Reading an antibody interface on a cupin

The target is a cupin from Planctomycetota: MTISLVEFEPHATVEPHSHPHEQMGILLTGNLTFVIAGESHPVHAGGMWRIPGGVEHSAIAGSEAVQAIDIFHPVRADYQ

The starting binder is an antibody Fv: VH: QITLKESGPTLVKPTQTLTLTCTFSGFSLSKSYIFVSWIRQPPGKALEWLASISLSKIEIYNPSLKSRLTVTKDTSKNQVVLTMTNMDPVDTATYYCARQTGDYFDYWGQGTLVTVSS VL: DIQMTQSPSSLSTSVGDRVTITCRASQDIEKELAWYQQKPGKAPKLLIYDVSKLESGVASRFSGSGSGTDFTFTISSLQPEDVATYFCQQEYSFDFTFGQGTKLEIK

The site lies mostly on the target's β-strands. The heavy chain meets target His11 and Thr13, a hydrophobic patch at Val35 and Ile60, and the loop around Gly38. The light chain shares that patch and reaches target His44. Binder residues are labeled heavy or light and numbered sequentially along each chain.

All structures and binding changes here are computed, not measured. Each variant is built on and compared with the reference, the best design so far.

1. When heavy S32D, S56N and G102R are introduced into the starting design, predicted binding improves. Heavy Asp32 trades serine's hydrogen bond to the target His11 backbone for bonds to the backbone and side chain of target Thr13. Heavy 56, previously marginal, also bonds to Thr13 and rests against target Glu15, while heavy Arg102 reaches target His11, which glycine did not. These gains apparently outweigh lost contacts with target Ser40, His44 and Ile60. This becomes the reference.

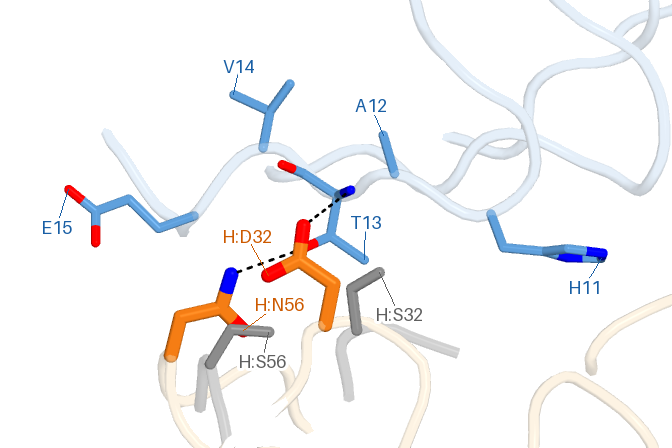
Heavy S32D and S56N near target His11, Thr13 and Glu15, with old side chains gray, new ones orange and target residues blue. Throughout, dashed lines are the polar contacts of just the one model drawn; some don't hold up in repeat predictions, and the text doesn't count them.

2. Heavy L55Y and E59Q with light D95N are likely beneficial for binding. Heavy Tyr55 now grazes target Thr13, heavy 59 stays peripheral, and light 95 gives up a hydrogen bond to target Ser40. Heavy Phe35 regains target Ile60, while heavy Asp32 loses its backbone bond. Removing two negative charges may help, but the contacts offer no clear explanation. All three edits carry forward.

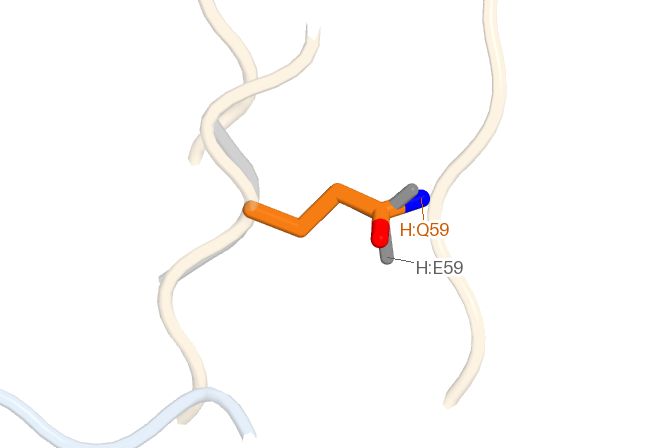
Heavy E59Q, with no target residue close enough to draw.

3. With heavy Y33H and light E32D and Y92I present, the binder's modeled hold loosens sharply. Heavy His33 keeps tyrosine's contact with target His11, and light 32 loses only a faint touch. Light Tyr92, however, both packed against and hydrogen-bonded to target His44, and isoleucine does neither, which is the likeliest cause. The reference stays.

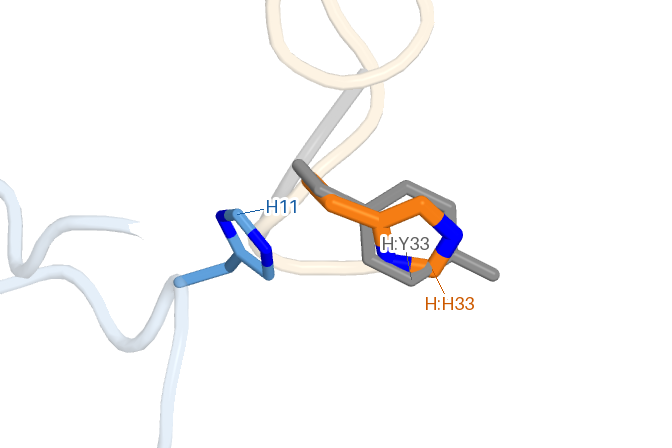
Heavy Y33H beside target His11.

4. With heavy I58W and light E30S and F94H, the binder is expected to bind far less tightly. No reliable complex emerges, so only the old contacts can guide us. Heavy Ile58 sat among target Thr13, Pro16, Val35, Ser58 and Ile60, and light Phe94 covered target Thr33 and Ile60. Tryptophan may crowd this center, and histidine may be too polar for it. The edits are dropped.

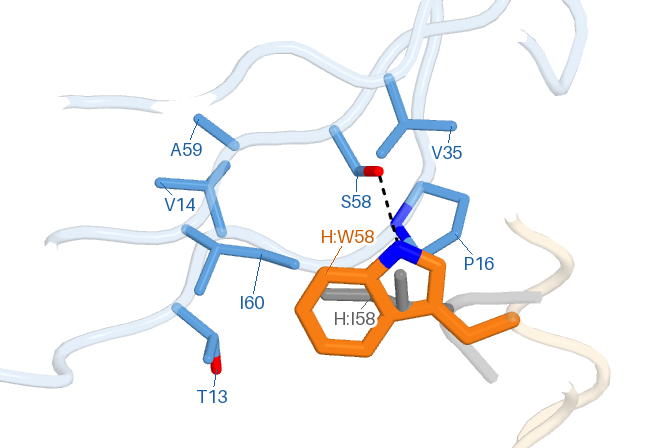
Heavy I58W among target Thr13, Pro16, Val35, Ser58 and Ile60.

5. The variant with heavy Y33H and I34L and light Y92I shows greatly reduced predicted binding. Heavy His33 only brushes target His11, and heavy 34 has no stable contact before or after. Light Ile92 again abandons target His44, strengthening that suspicion, although heavy Y33H also appears both times. The reference is unchanged.

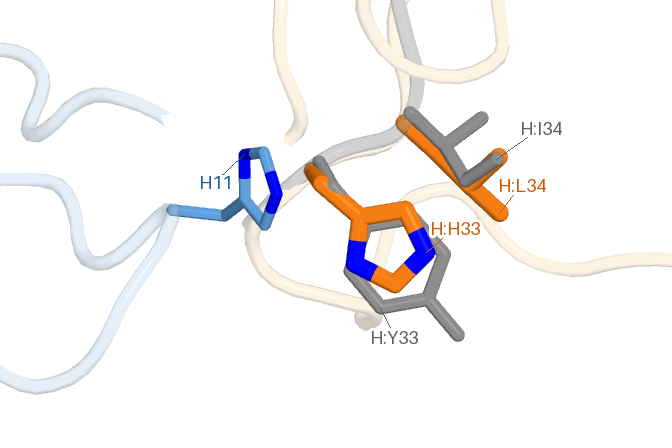
Heavy Y33H and I34L near target His11.

6. When heavy Y33H and K57N and light Y92W enter the reference, predicted binding improves. Heavy His33 loosens its contact with target His11, and heavy 57 still just skims target Pro16. Light Trp92 lacks tyrosine's hydrogen bond but keeps the packing against target His44. Heavy Y33H thus looks tolerable, and an aromatic ring at light 92 seems to matter more than that bond. This is the new reference.

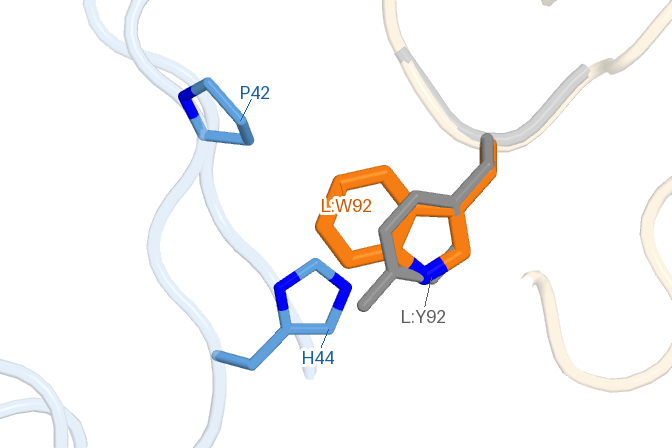
Light Y92W beside target Pro42 and His44.

7. Heavy F35L and N57D with light F94I are likely very detrimental to binding. The binder cannot be placed with confidence, leaving its new contacts unknown. Both phenylalanines lay against target Ile60, and smaller aliphatic side chains may cover it poorly. The added charge at heavy 57 could also contribute. None is kept.

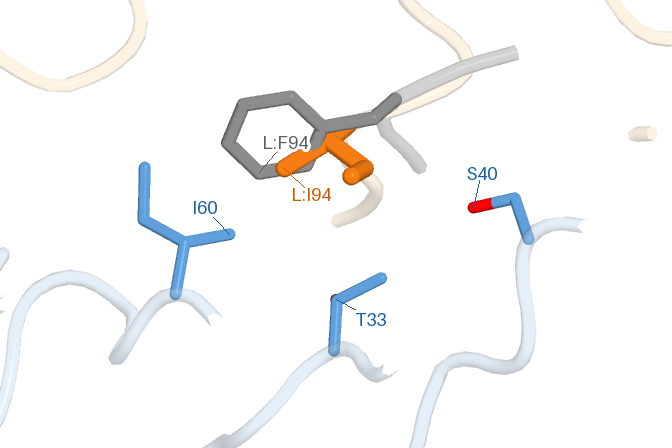
Light F94I near target Thr33, Ser40 and Ile60.

8. With heavy F35M, Y61V and R102Y in place, the computed hold loosens. Heavy Val61 preserves the hydrogen bond to target Gly38, which joins two backbones, and heavy Tyr102 still meets target His11. Heavy Met35 retains little of phenylalanine's contact with target Ile60, a plausible cost, though losing arginine's charge may matter too. The reference stands.

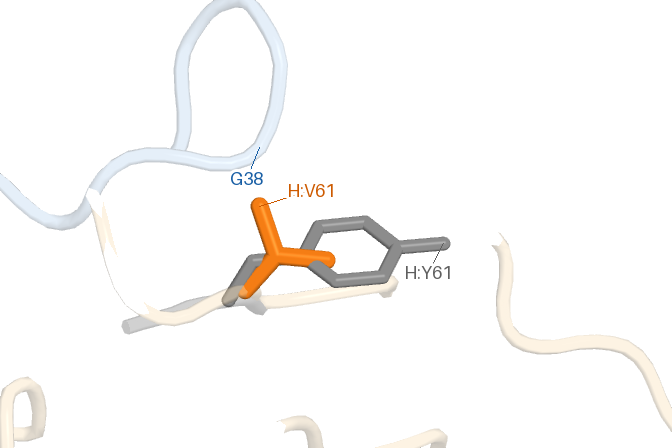
Heavy Y61V beside target Gly38.

9. With heavy D32Y, Y55N and Q59I, the binder is expected to bind much less tightly. Heavy Tyr32 spreads across target His11, Ala12 and Thr13 but loses aspartate's hydrogen bond to Thr13. Heavy Asn55 falls out of contact, and heavy 59 remains peripheral. Heavy Phe35 and Ile58 also lose packing. Broader coverage apparently cannot repay these losses, and the edits are discarded.

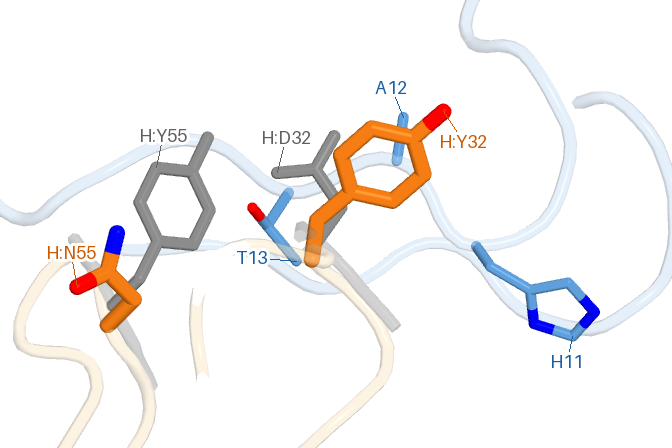
Heavy D32Y and Y55N near target His11, Ala12 and Thr13.

10. The variant with heavy N56T and I60T and light F94L shows much weaker predicted binding. The shorter heavy Thr56 keeps target Glu15 but loses the hydrogen bond to target Thr13. Heavy Thr60 and light Leu94 keep their partners while offering less hydrophobic surface. Either effect could be responsible. The reference stays.

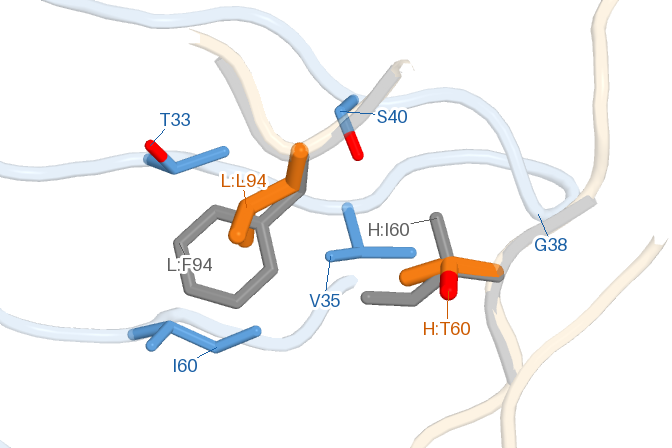
Light F94L and heavy I60T near target Thr33, Val35 and Ile60.

11. When heavy N56H and I58Q and light F94R are introduced, predicted binding weakens greatly. The binder docks differently: heavy His56 loses contact, heavy Gln58 merely grazes target Val35, and light Arg94 leaves target Thr33 and Ile60 for Ser40. Polar and charged side chains probably suit the hydrophobic center poorly. The edits are dropped.

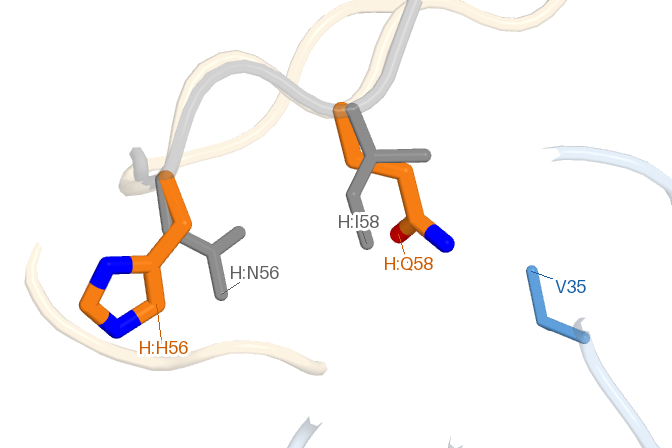
Heavy I58Q and N56H with target Val35, the old binder overlaid on the new pose.

12. Heavy Y61R with light W92L and S93L is likely very harmful to binding. Light Leu92 loses target His44, and although light Leu93 picks up target Asn31, Pro42 and His44, this does not rescue the variant. Heavy Arg61 still bonds to target Gly38 but no longer packs there, and heavy Ile58 and Ile60 both release target Val35. The damage may therefore involve both chains. The reference stands.

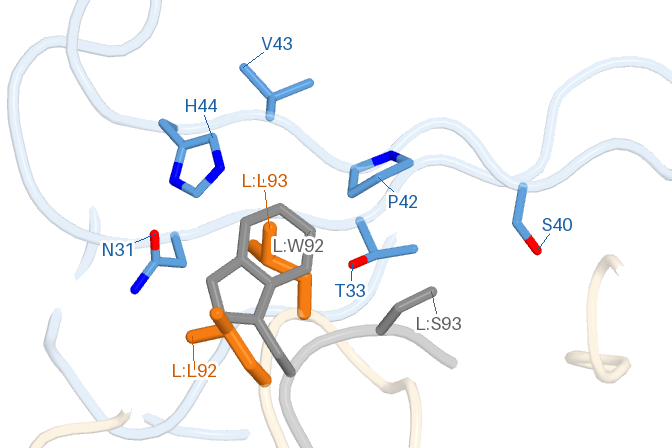
Light S93L and W92L near target Asn31, Pro42 and His44.

13. With heavy I60V, T101D and D103G present, the modeled hold stays about the same. Heavy Val60 still reaches target Val35 despite being one carbon smaller, though light Phe94 loses target Thr33. Heavy 101 and 103 make no lasting contact in either form, which may explain their tolerance. The reference is retained.

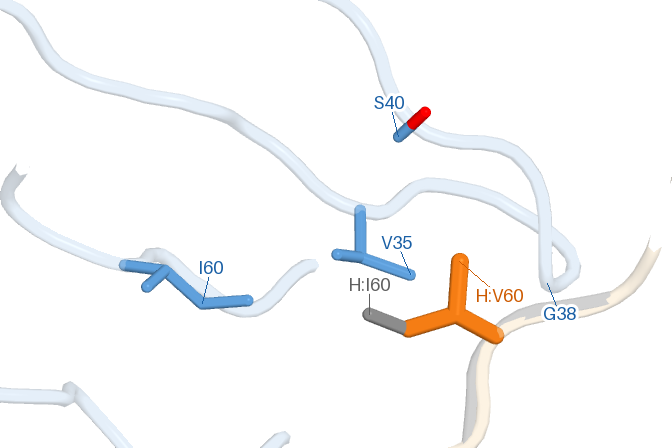
Heavy I60V near target Val35, Gly38, Ser40 and Ile60.

14. With heavy Y55H and I60V and light E32D, the binder is expected to bind about as tightly. Heavy Val60 behaves as before, heavy His55 skims target Thr13 as tyrosine did, and light Asp32 gives up a faint touch on target Ser63. This suggests light E32D was not the main problem in variant 3. The edits are not carried forward.

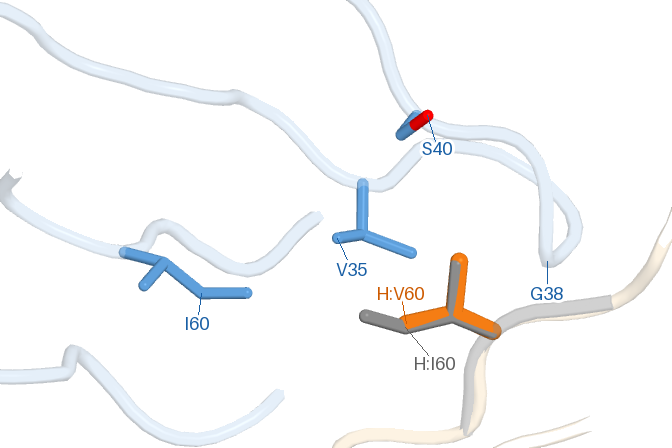
Heavy I60V with target Val35, Gly38, Ser40 and Ile60.

15. The heavy Y55F, I58V and I60V variant shows sharply reduced predicted binding. Heavy 55 and 60 keep their contacts, but heavy Val58 loses target Thr13, Pro16 and Val35, retaining only Ser58 and Ile60. Since heavy I60V was tolerated twice, shortening heavy 58 is the likeliest cause, perhaps compounded by trimming both neighbors together. The reference stays.

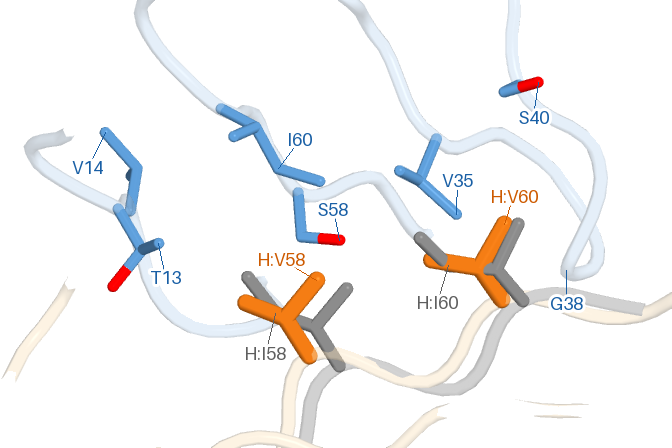
Heavy I58V and I60V near target Thr13, Val35, Ser58 and Ile60.

16. When heavy Q59I and I60V and light W92I are introduced, predicted binding falls steeply. The heavy positions keep their contacts, whereas light Ile92 loses target His44. Heavy Phe35 also slips off target Ile60. The missing ring at light 92 is again the leading explanation, and the edits are discarded.

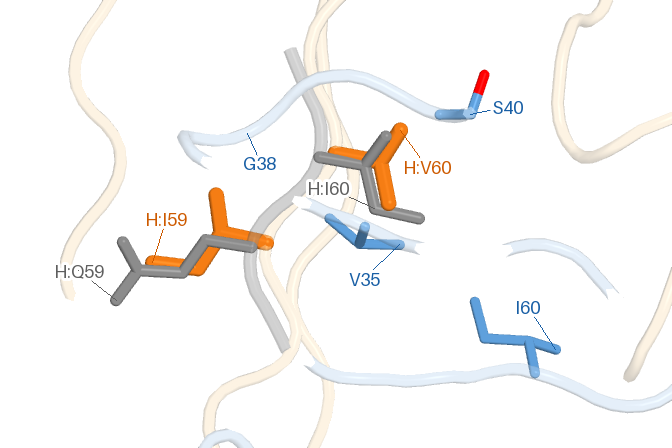
Heavy I60V and Q59I near target Val35, Gly38, Ser40 and Ile60.

The best design is variant 6, which includes the edits of variants 1 and 2 and is predicted to bind far better than the start: VH: QITLKESGPTLVKPTQTLTLTCTFSGFSLSKDHIFVSWIRQPPGKALEWLASISYNNIQIYNPSLKSRLTVTKDTSKNQVVLTMTNMDPVDTATYYCARQTRDYFDYWGQGTLVTVSS VL: DIQMTQSPSSLSTSVGDRVTITCRASQDIEKELAWYQQKPGKAPKLLIYDVSKLESGVASRFSGSGSGTDFTFTISSLQPEDVATYFCQQEWSFNFTFGQGTKLEIK

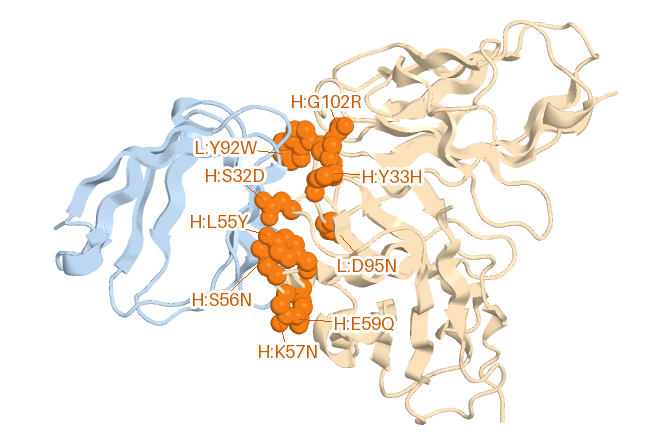
The final complex, with the target pale blue, the binder pale orange and side chains that differ from the start as orange spheres.

The predictions favor a closely fitted hydrophobic center: heavy Ile58 spanning target Thr13, Val35 and Ile60, phenylalanines at heavy 35 and light 94 against target Ile60, and isoleucine or valine at heavy 60 against target Val35. On one flank they favor an aromatic residue at light 92 against target His44. On the other they favor short polar side chains, heavy Asp32 and Asn56, bonding to target Thr13, with heavy Arg102 against target His11. The backbone of heavy 61 holds target Gly38, and framework residue heavy Lys66 forms a salt bridge with target Glu39.

Because the edits come in groups, each position's role remains an inference. Still, the predictions argue against resizing heavy 58, putting polar side chains in the center, replacing the rings at heavy 35, light 92 or light 94 with aliphatic groups, and giving up the hydrogen bonds to the side chain of target Thr13.